# Tuning a nanobody against a PemK-like protein

The target is a PemK-like protein, or possibly one domain of it: MAHFDFGEVYWIEKSFDDDPEQSKLRPAIIVGKENDDLILVATTTQGPEDPPKPYDQFKFPILNWRKAGLTEPSWCLCLVLIELPKEALQKCIGKMDERDYEILLDFLETVHG

The starting binder is a nanobody: DVQLVESGGGLVQAGGSLGLSCAASGTISDNDALGWYRQAPGKQREMVATSLTGFPPEYADSAKGRFTISRDNAKNTVYLQMNSLKPEDTAVYYCNYNILSRGFDELEYWGQGTQVTVSS

A model of the two together, with the target as the first chain:
């Protein structure tokens, strides 16, 4: 499990300091590498609304979410980037469709610049 | 918990101006989004203006050039200056507050609304 590829989707575990016995698993997608760290984008099932919420402008739809290994319609919350060492990756659950991933990378460039 | 209270609504003639304010009664984080929405009778609620920390304000097309959102963090207050008002601007205006708890979870709060009526 030390091997990875860009566009792969992983469960990442996040513990909360104010409730350390509670941890949440959230799917995230490998989108880059900086030095020894991987850069991932978080996902959300809280999709865009009408009228739009302030964070909706940063939500990229994962059109083929089933191929990505997700169980329901999901979006990349592109405002939120996660840095992790590759040794911290846990379970790979899928890989983004190549077309979705290429468009995601373009979208991330527009958000982060 | 955050409570939002709008004020400044009222009756105004077309072409006039109004300033709305929204005072928070709880602690507000600097990593937040404050906005104004409106709902006219029989219509869906729509975005008017949003202010996200670190980004330029965004405005609905109907508000651009006429409305200005601003904030005073020391007073925990957000403002909407509305100029060149039109009868089409008649609606209940709502203050809206959003945060990303722990970077991932959206929490949303709404004010009670304030009526703006623009007569011809």
């Amino acid at each position: 499990m030390a091997h990875f590829d860009f566009g792969e989707v992983y469960w990442i575990e996040k513990s909360f300091d104010d409730d350390p016995e509670q941890s949440k698993l959230r799917p995230a997608i490998i989108v880059g590498k900086e030095n020894d760290d991987l850069i991932l984008v978080a996902t959300t099932t809280q999709g865009p609304e009408d009228p739009p919420k302030p964070y909706d402008q940063f939500k990229f739809p994962i059109l083929n979410w089933r191929k990505a290994g997700l169980t329901e319609p999901s979006w990349c919350l592109c405002l939120v980037l996660i840095e992790l060492p590759k040794e911290a990756l846990q379970k790979c659950i899928g890989k983004m469709d190549e077309r979705d991933y290429e468009i995601l990378l373009d979208f991330l460039e527009t958000v982060h610049g | 918990d955050v409570q939002l209270v709008e004020s400044g609504g009222g009756l105004v003639q077309a072409g006039g101006s109004l300033g709305l304010s929204c005072a928070a009664s709880g602690t507000i984080s600097d990593n937040d989004a404050l906005g104004w929405y409106r709902q006219a009778p029989g219509k869906q609620r729509e975005m008017v203006a949003t202010s996200l920390t670190g980004f330029p304000p965004e405005y609905a097309d109907s508000a651009k050039g006429r409305f200005t959102i601003s904030r005073d963090n020391a007073k925990n207050t957000v403002y909407l200056q509305m100029n060149s008002l039109k009868p089409e601007d008649t609606a209940v205006y709502y203050c809206n507050y959003n945060i990303l708890s722990r970077g991932f979870d959206e929490l949303e709060y709404w004010g009670q609304g304030t009526q703006v009526t623009v007569s011809s």

The site has two main parts. A target loop presents Pro54, Tyr55 and Phe58, with Leu79 nearby, to the nanobody's binding loops (CDRs). CDR3 also reaches a nonpolar patch of target Ala42, Val80 and Ile82, while its acidic side chains pair with target Arg26, Lys53 and Lys59.

All structures and binding effects here come from computation rather than measurement. Each candidate is built on the incumbent, the best design so far, and compared with it. Numbering runs sequentially along each chain, without an antibody scheme, and every replacement is in the binder.

## L100D/R102Y

Q: What does L100D/R102Y do in CDR3?

A: It is expected to reduce affinity greatly. Binder Leu100 rests against target Tyr55 and Leu79, while binder Arg102 touches target Phe16 and forms a salt bridge with Asp18. The candidate cannot be placed reliably. Putting a charge against nonpolar surface is a plausible cause, though neither replacement is isolated.

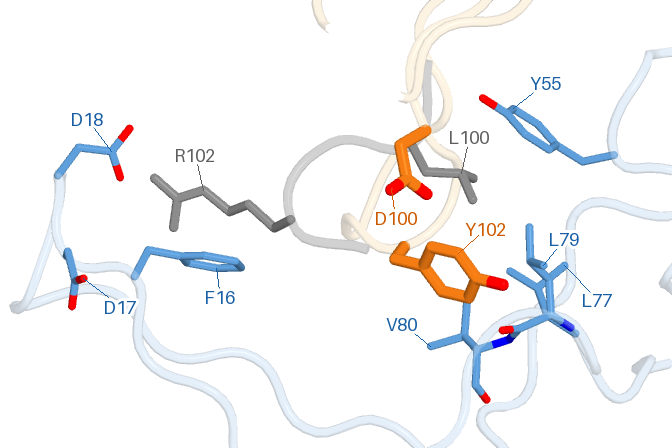
L100D/R102Y laid onto the earlier pose near target Phe16, Asp18, Tyr55 and Leu79, with old side chains gray, new ones orange and target residues blue. Dashes in these pictures mark polar contacts in a single prediction; only those that persist from model to model count as bonds in the text.

## F104G/E106I

Q: How does F104G/E106I, further along CDR3, fare?

A: It is predicted to be harmless but no improvement, so the incumbent stays. Binder Phe104 covers target Lys14, Ala42, Val80 and Ile82, whereas glycine hardly reaches the surface. Binder Ile106 keeps glutamate's contact with target Tyr55 but loses its salt bridge to Lys59. A loss at one position may offset a gain at the other.

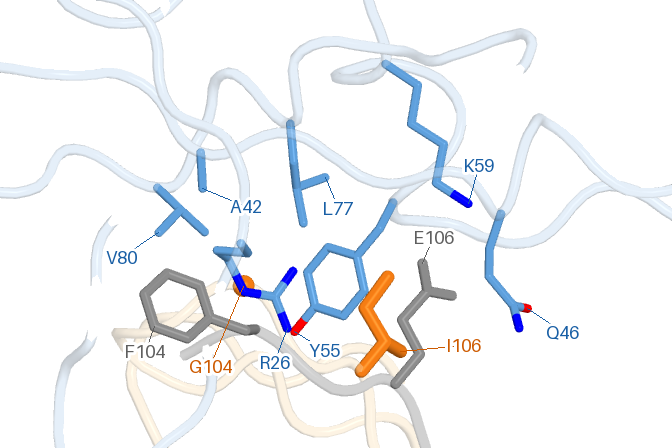
F104G/E106I with target Arg26, Ala42, Tyr55, Lys59 and Val80.

## F104E

Q: What about F104E alone?

A: The predicted effect is strongly negative. The ring's contacts give way to no dependable binding arrangement. Although target Lys14 and Arg26 offer positive charge nearby, the nonpolar patch probably cannot repay the cost of stripping water from a carboxylate.

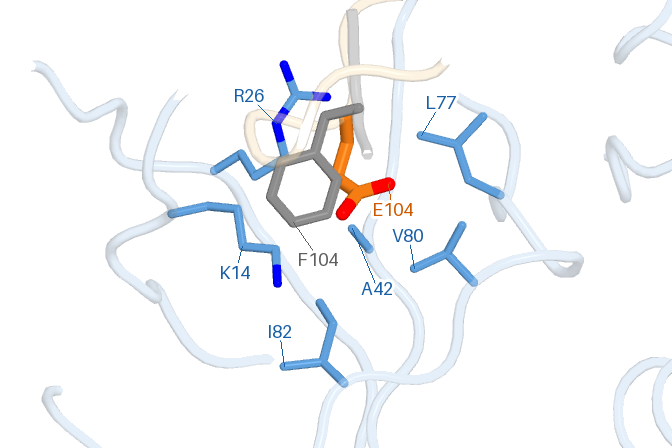
F104E with target Lys14, Arg26, Ala42, Val80 and Ile82.

## N31H/R102E

Q: What follows from N31H/R102E, in CDR1 and CDR3?

A: The pair is expected to enhance affinity and becomes the incumbent. Binder Asn31 only grazes target Tyr55; histidine makes a backbone hydrogen bond to it and lies against target Leu79 and Val80. Binder Glu102 gives up arginine's contacts and sits against the like-charged target Asp17, while binder Glu106 gains a backbone hydrogen bond to target Gln46. The histidine looks the likelier contributor, but the two arrive together.

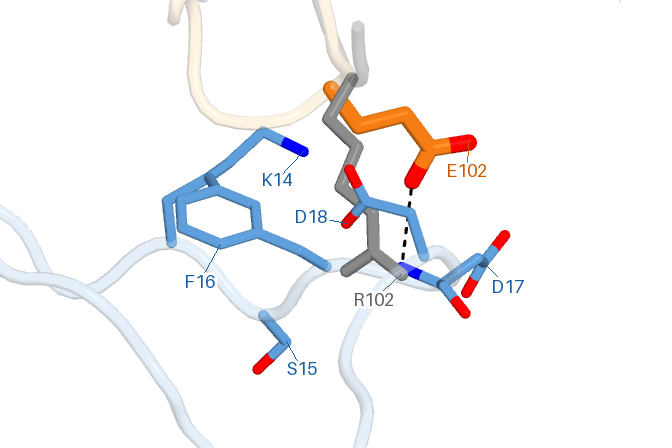
R102E with target Phe16, Asp17 and Asp18.

## E106I

Q: What does E106I do by itself?

A: It is predicted to boost binding and is carried forward. Isoleucine keeps the backbone bond to target Gln46 and the contact with Tyr55. It sacrifices the salt bridge to target Lys59 but removes a negative charge close to Asp56, which may be the better trade. Binder Ala33, Tyr37 and Thr50 also gain contacts along the target's Tyr55 loop.

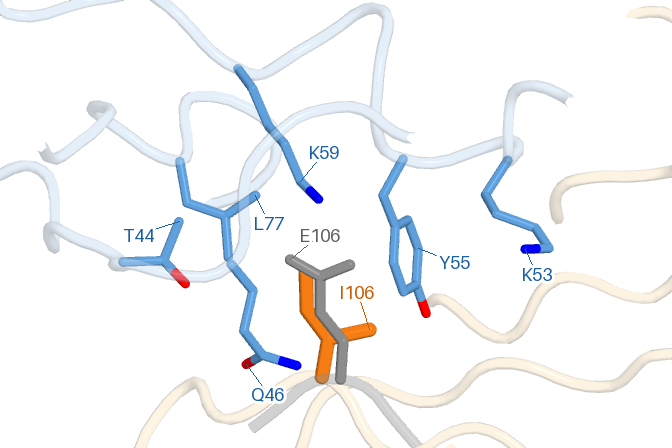
E106I with target Gln46, Tyr55 and Lys59.

## A33V/L52S

Q: How does A33V/L52S, in CDR1 and CDR2, compare?

A: This candidate is far less likely to bind, by the model. In the incumbent, binder Ala33 meets target Pro54 and Tyr55, and binder Leu52 meets target Tyr55 and Phe58. No convincing complex emerges after the change. Small, polar serine may cover those rings poorly, although valine could share the blame.

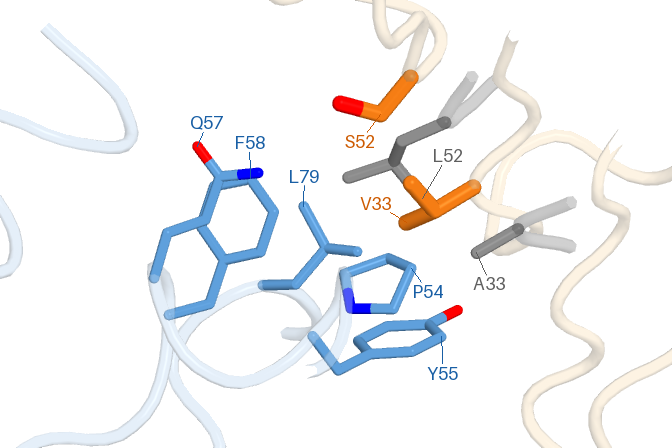
A33V/L52S with target Pro54, Tyr55 and Phe58.

## T50Y/I106W

Q: What happens with T50Y/I106W, which adds aromatics to CDR2 and CDR3?

A: Predicted binding diminishes sharply. Binder Tyr50 still touches target Pro54. Binder Trp106 reaches target Leu79 as well as Tyr55, but loses the backbone bond to Gln46, and binder His31 loses its bond to target Tyr55. The added bulk may push the backbones out of register.

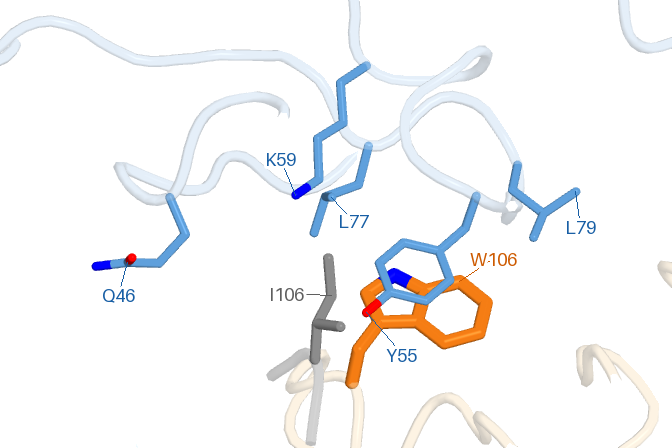
I106W with target Gln46, Tyr55 and Leu79.

## H31V/G103W

Q: Where does H31V/G103W, in CDR1 and CDR3, leave the design?

A: Expected affinity is about unchanged, and the incumbent stays. Binder Trp103 retains glycine's backbone bond to target Arg26, adds a hydrogen bond to the Lys14 backbone, and spreads over target Lys14, Ser15, Phe16 and Lys24. Binder Val31, however, loses histidine's contacts, and binder Asn98 loses its backbone bond to target Tyr55. The gains and losses seem to cancel.

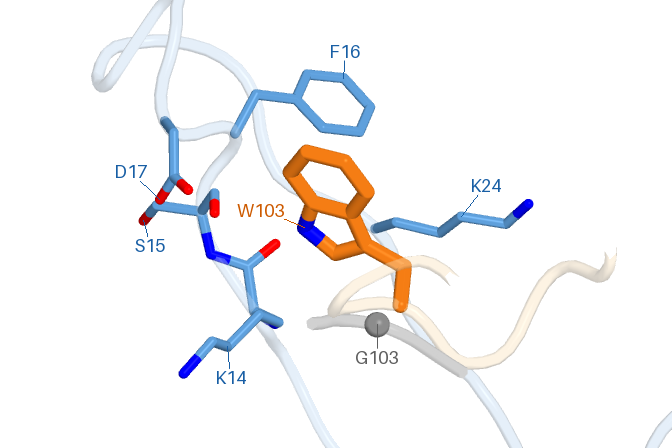
G103W with target Lys14, Ser15, Phe16 and Lys24.

## A33F/F104S

Q: What if A33F/F104S adds a ring to CDR1 and takes one from CDR3?

A: The exchange is predicted to be very harmful. Binder Phe33 adds contact with target Phe58 and a backbone bond to Tyr55, but binder Ser104 only skims target Arg26, Ala42 and Leu77. The binder's framework Tyr37 also lets go. Uncovering the nonpolar patch is a possible cost, though the earlier glycine candidate shows that losing this ring can be tolerated alongside E106I.

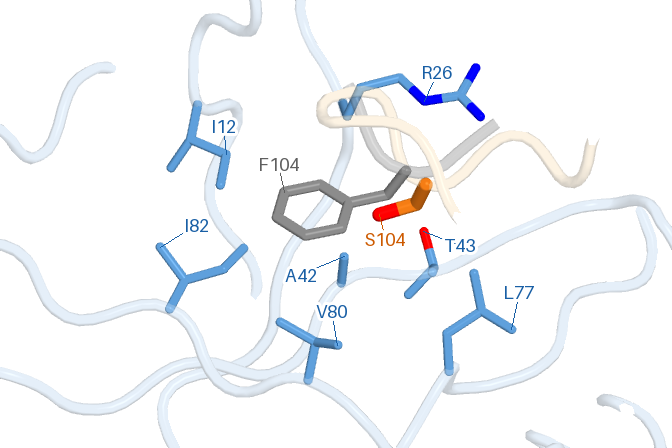
F104S with target Arg26, Ala42, Leu77 and Ile82.

## L100F

Q: How does CDR3 respond to L100F?

A: The predicted effect is negative. Phenylalanine keeps leucine's contacts with target Tyr55 and Leu77 and adds Val80, yet the backbone hydrogen bond to Tyr55 disappears. Extra nonpolar contact apparently does not make up for a poorer fit.

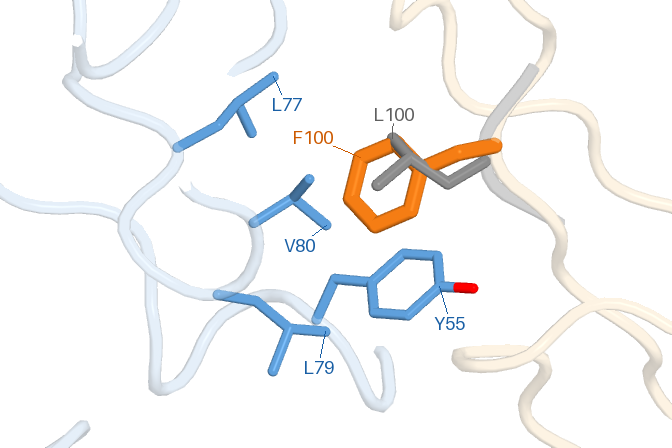
L100F with target Tyr55, Leu77 and Val80.

## N98Y

Q: And N98Y, earlier in the same loop?

A: It is expected to reduce affinity substantially. Tyrosine preserves asparagine's interactions with target Tyr55, touches Pro54 and hydrogen-bonds to Lys53. Meanwhile, binder Tyr37 loses its hold on target Pro51, Pro52 and Lys53. Crowding is possible, but the contacts alone do not explain so large a drop.

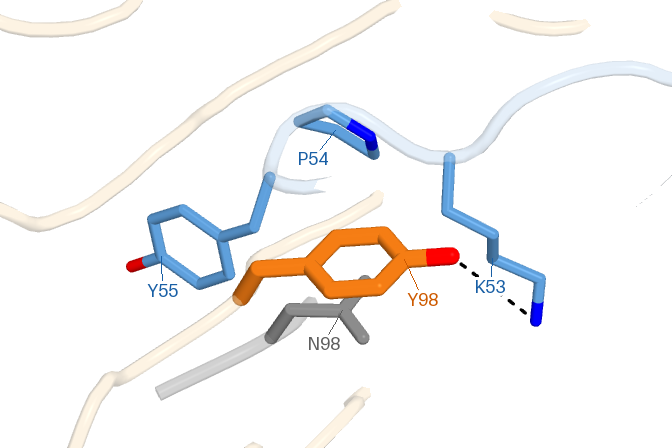
N98Y with target Lys53, Pro54 and Tyr55.

## L52M/L100T

Q: What comes of exchanging leucines in CDR2 and CDR3 with L52M/L100T?

A: By the model, binding becomes much less likely. Binder Met52 extends leucine's reach to target Pro54 and Leu79. Binder Thr100 keeps its backbone bond but trades packing against target Tyr55 and Leu77 for Val80. Backbone bonds from binder Asn98 and Gly103 vanish, suggesting that CDR3 sits less well.

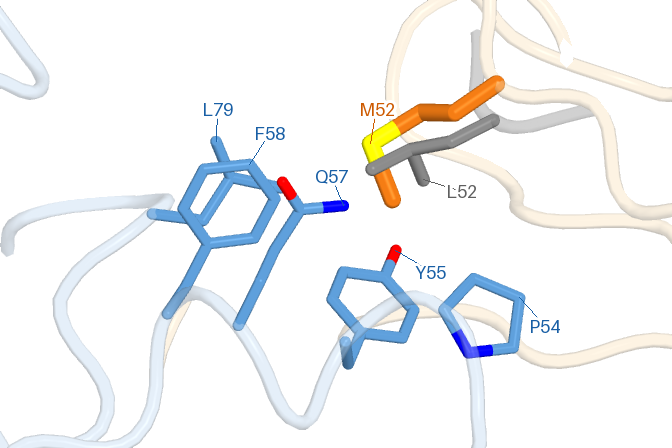
L52M with target Pro54, Tyr55, Phe58 and Leu79.

## D32L/N98M

Q: What is the effect of making CDR1 and CDR3 less polar with D32L/N98M?

A: It is predicted to diminish binding severely. Binder Asp32 only brushes target Tyr55, while binder Asn98 lies against that residue and makes a backbone bond to it. The candidate has no trustworthy placement. Either polar side chain might help shape its loop, but the cause is unresolved.

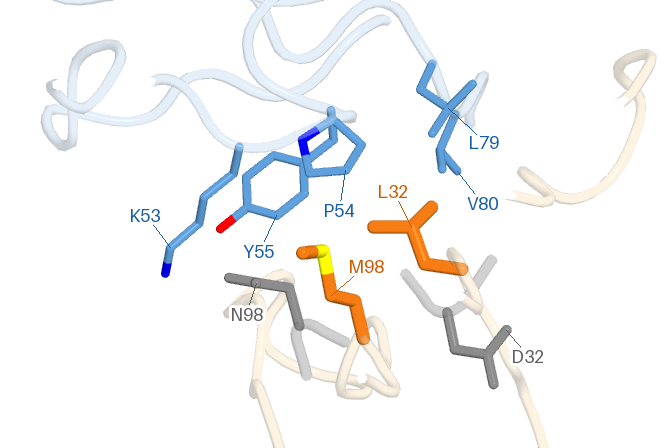
D32L/N98M with target Lys53, Pro54 and Tyr55.

## L100A/G103R

Q: How does L100A/G103R play out in CDR3?

A: The predicted effect is heavily negative. Binder Leu100 and Gly103 make backbone bonds to target Tyr55 and Arg26, respectively, and their replacements leave the binding geometry uncertain. Alanine removes most of leucine's nonpolar surface, and arginine may be repelled by target Lys14, Lys24 and Arg26. Either could matter.

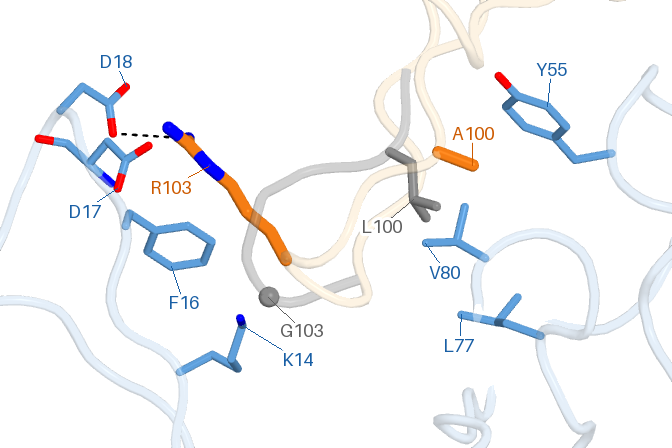
L100A/G103R with target Lys14, Phe16, Tyr55 and Leu77.

## A33Q

Q: What does A33Q alone do in CDR1?

A: It is predicted to be highly harmful. Alanine sits against target Pro54 and Tyr55, and with glutamine the model cannot settle on a complex. A polar amide probably lacks suitable partners against those rings.

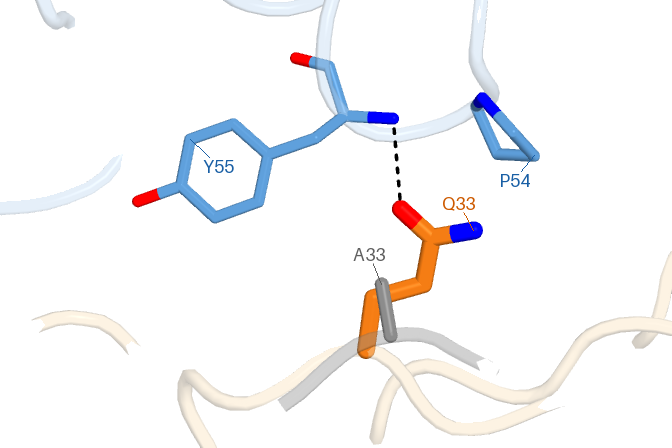
A33Q with target Pro54 and Tyr55.

## A33I/L107Y

Q: How about A33I/L107Y, in CDR1 and CDR3?

A: This candidate is more likely to bind, by the model, and takes over as incumbent. Binder Ile33 keeps the contacts with target Pro54 and Tyr55 and adds a backbone bond to the latter. Neither leucine nor tyrosine at binder position 107 touches the target steadily, which points toward isoleucine without isolating it. Binder Tyr37 loses its contacts here too, so they appear dispensable.

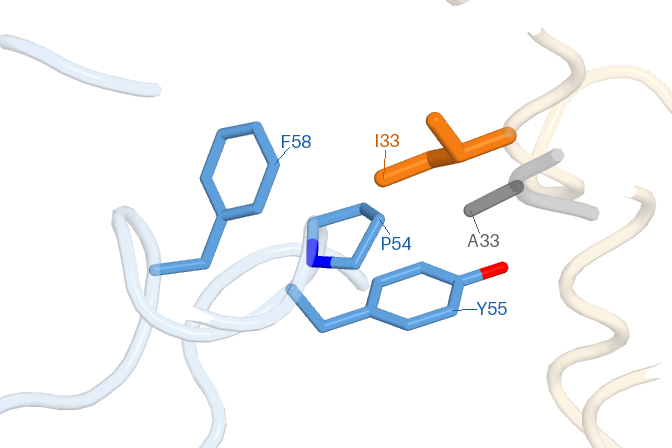
A33I with target Pro54, Tyr55 and Phe58.

## L52G/N96Q

Q: What results from L52G/N96Q, in CDR2 and CDR3?

A: A large reduction in affinity is expected. Glycine abandons leucine's contacts with target Phe58 and Leu79, and binder Phe55 also loses touch with target Leu79. Binder position 96 scarcely meets target Pro54 before or after, so the missing leucine is the likelier cause.

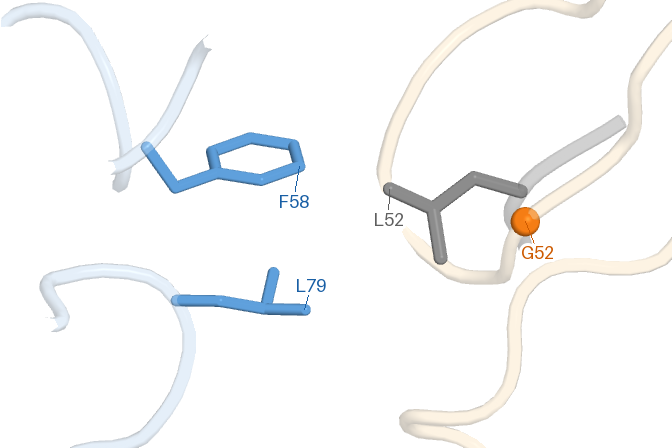
L52G with target Phe58 and Leu79.

## F55W/S101D

Q: What does F55W/S101D do in those same loops?

A: It is predicted to be helpful and is kept. Binder Trp55 stays against target Phe58 and exchanges Leu79 for Val111. Where serine has no lasting contact, binder Asp101 meets target Phe16 and forms a salt bridge with Lys24. Binder Glu102 also gains a hydrogen bond to the backbone of target Asp17. Both the wider ring and the charge pairing may contribute.

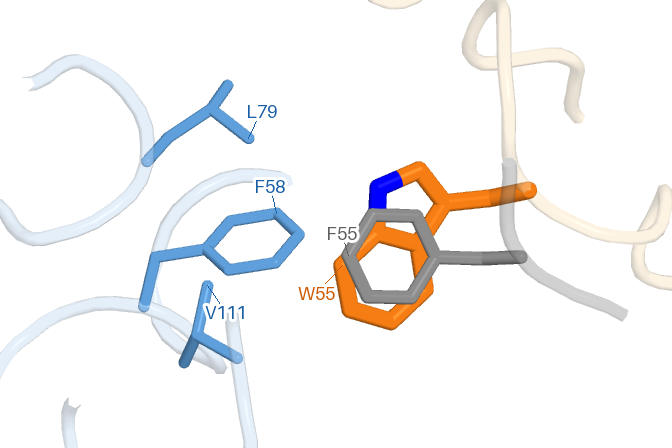
F55W with target Phe58, Leu79 and Val111.

## The resulting design

The best design overall carries N31H/A33I/F55W/S101D/R102E/E106I/L107Y: DVQLVESGGGLVQAGGSLGLSCAASGTISDHDILGWYRQAPGKQREMVATSLTGWPPEYADSAKGRFTISRDNAKNTVYLQMNSLKPEDTAVYYCNYNILDEGFDIYEYWGQGTQVTVSS

It is predicted to bind far better than the starting nanobody, and its interface is modelled with confidence. In this complex, binder Tyr107 also hydrogen-bonds to target Lys24.

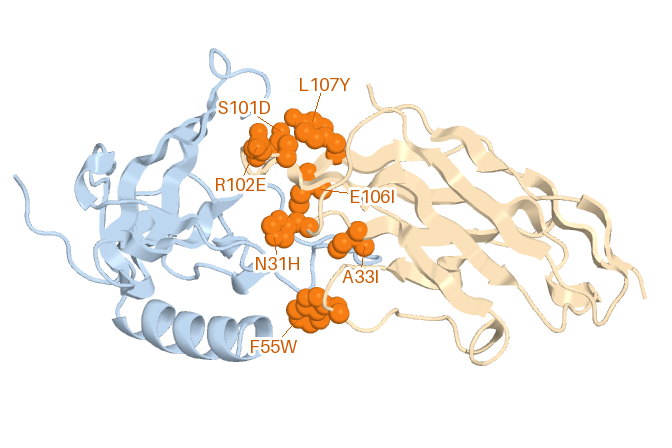
The whole final complex, with the target pale blue, the binder pale orange and side chains that differ from the start as orange spheres.

## What this target wants from a binder

The predictions favor a close fit around target Tyr55, with backbone hydrogen bonds from binder His31, Ile33, Asn98 and Leu100. Medium-sized aliphatic side chains suit this region: isoleucine at binder positions 33 and 106, and leucine at 52 and 100. Aromatic rings suit binder position 55, beside target Phe58, and binder position 104, over target Ala42, Val80 and Ile82.

Acidic residues are favored where they have partners, with binder Asp101, Asp105 and Glu108 engaging the target's Lys24, Arg26 and Lys53. A salt bridge is not always worth keeping, however, as isoleucine outperforms glutamate at binder position 106.

The predictions argue against an acid at binder position 104, glutamine at 33, and aromatic bulk at 98 or 100. Shrinking binder Leu52 or Leu100 also looks costly, though that evidence comes from paired replacements. Added contact often fails to help when backbone hydrogen bonds are lost, so the modelled preference is for side chains that fit while preserving the bonds to target Tyr55, Arg26 and Gln46.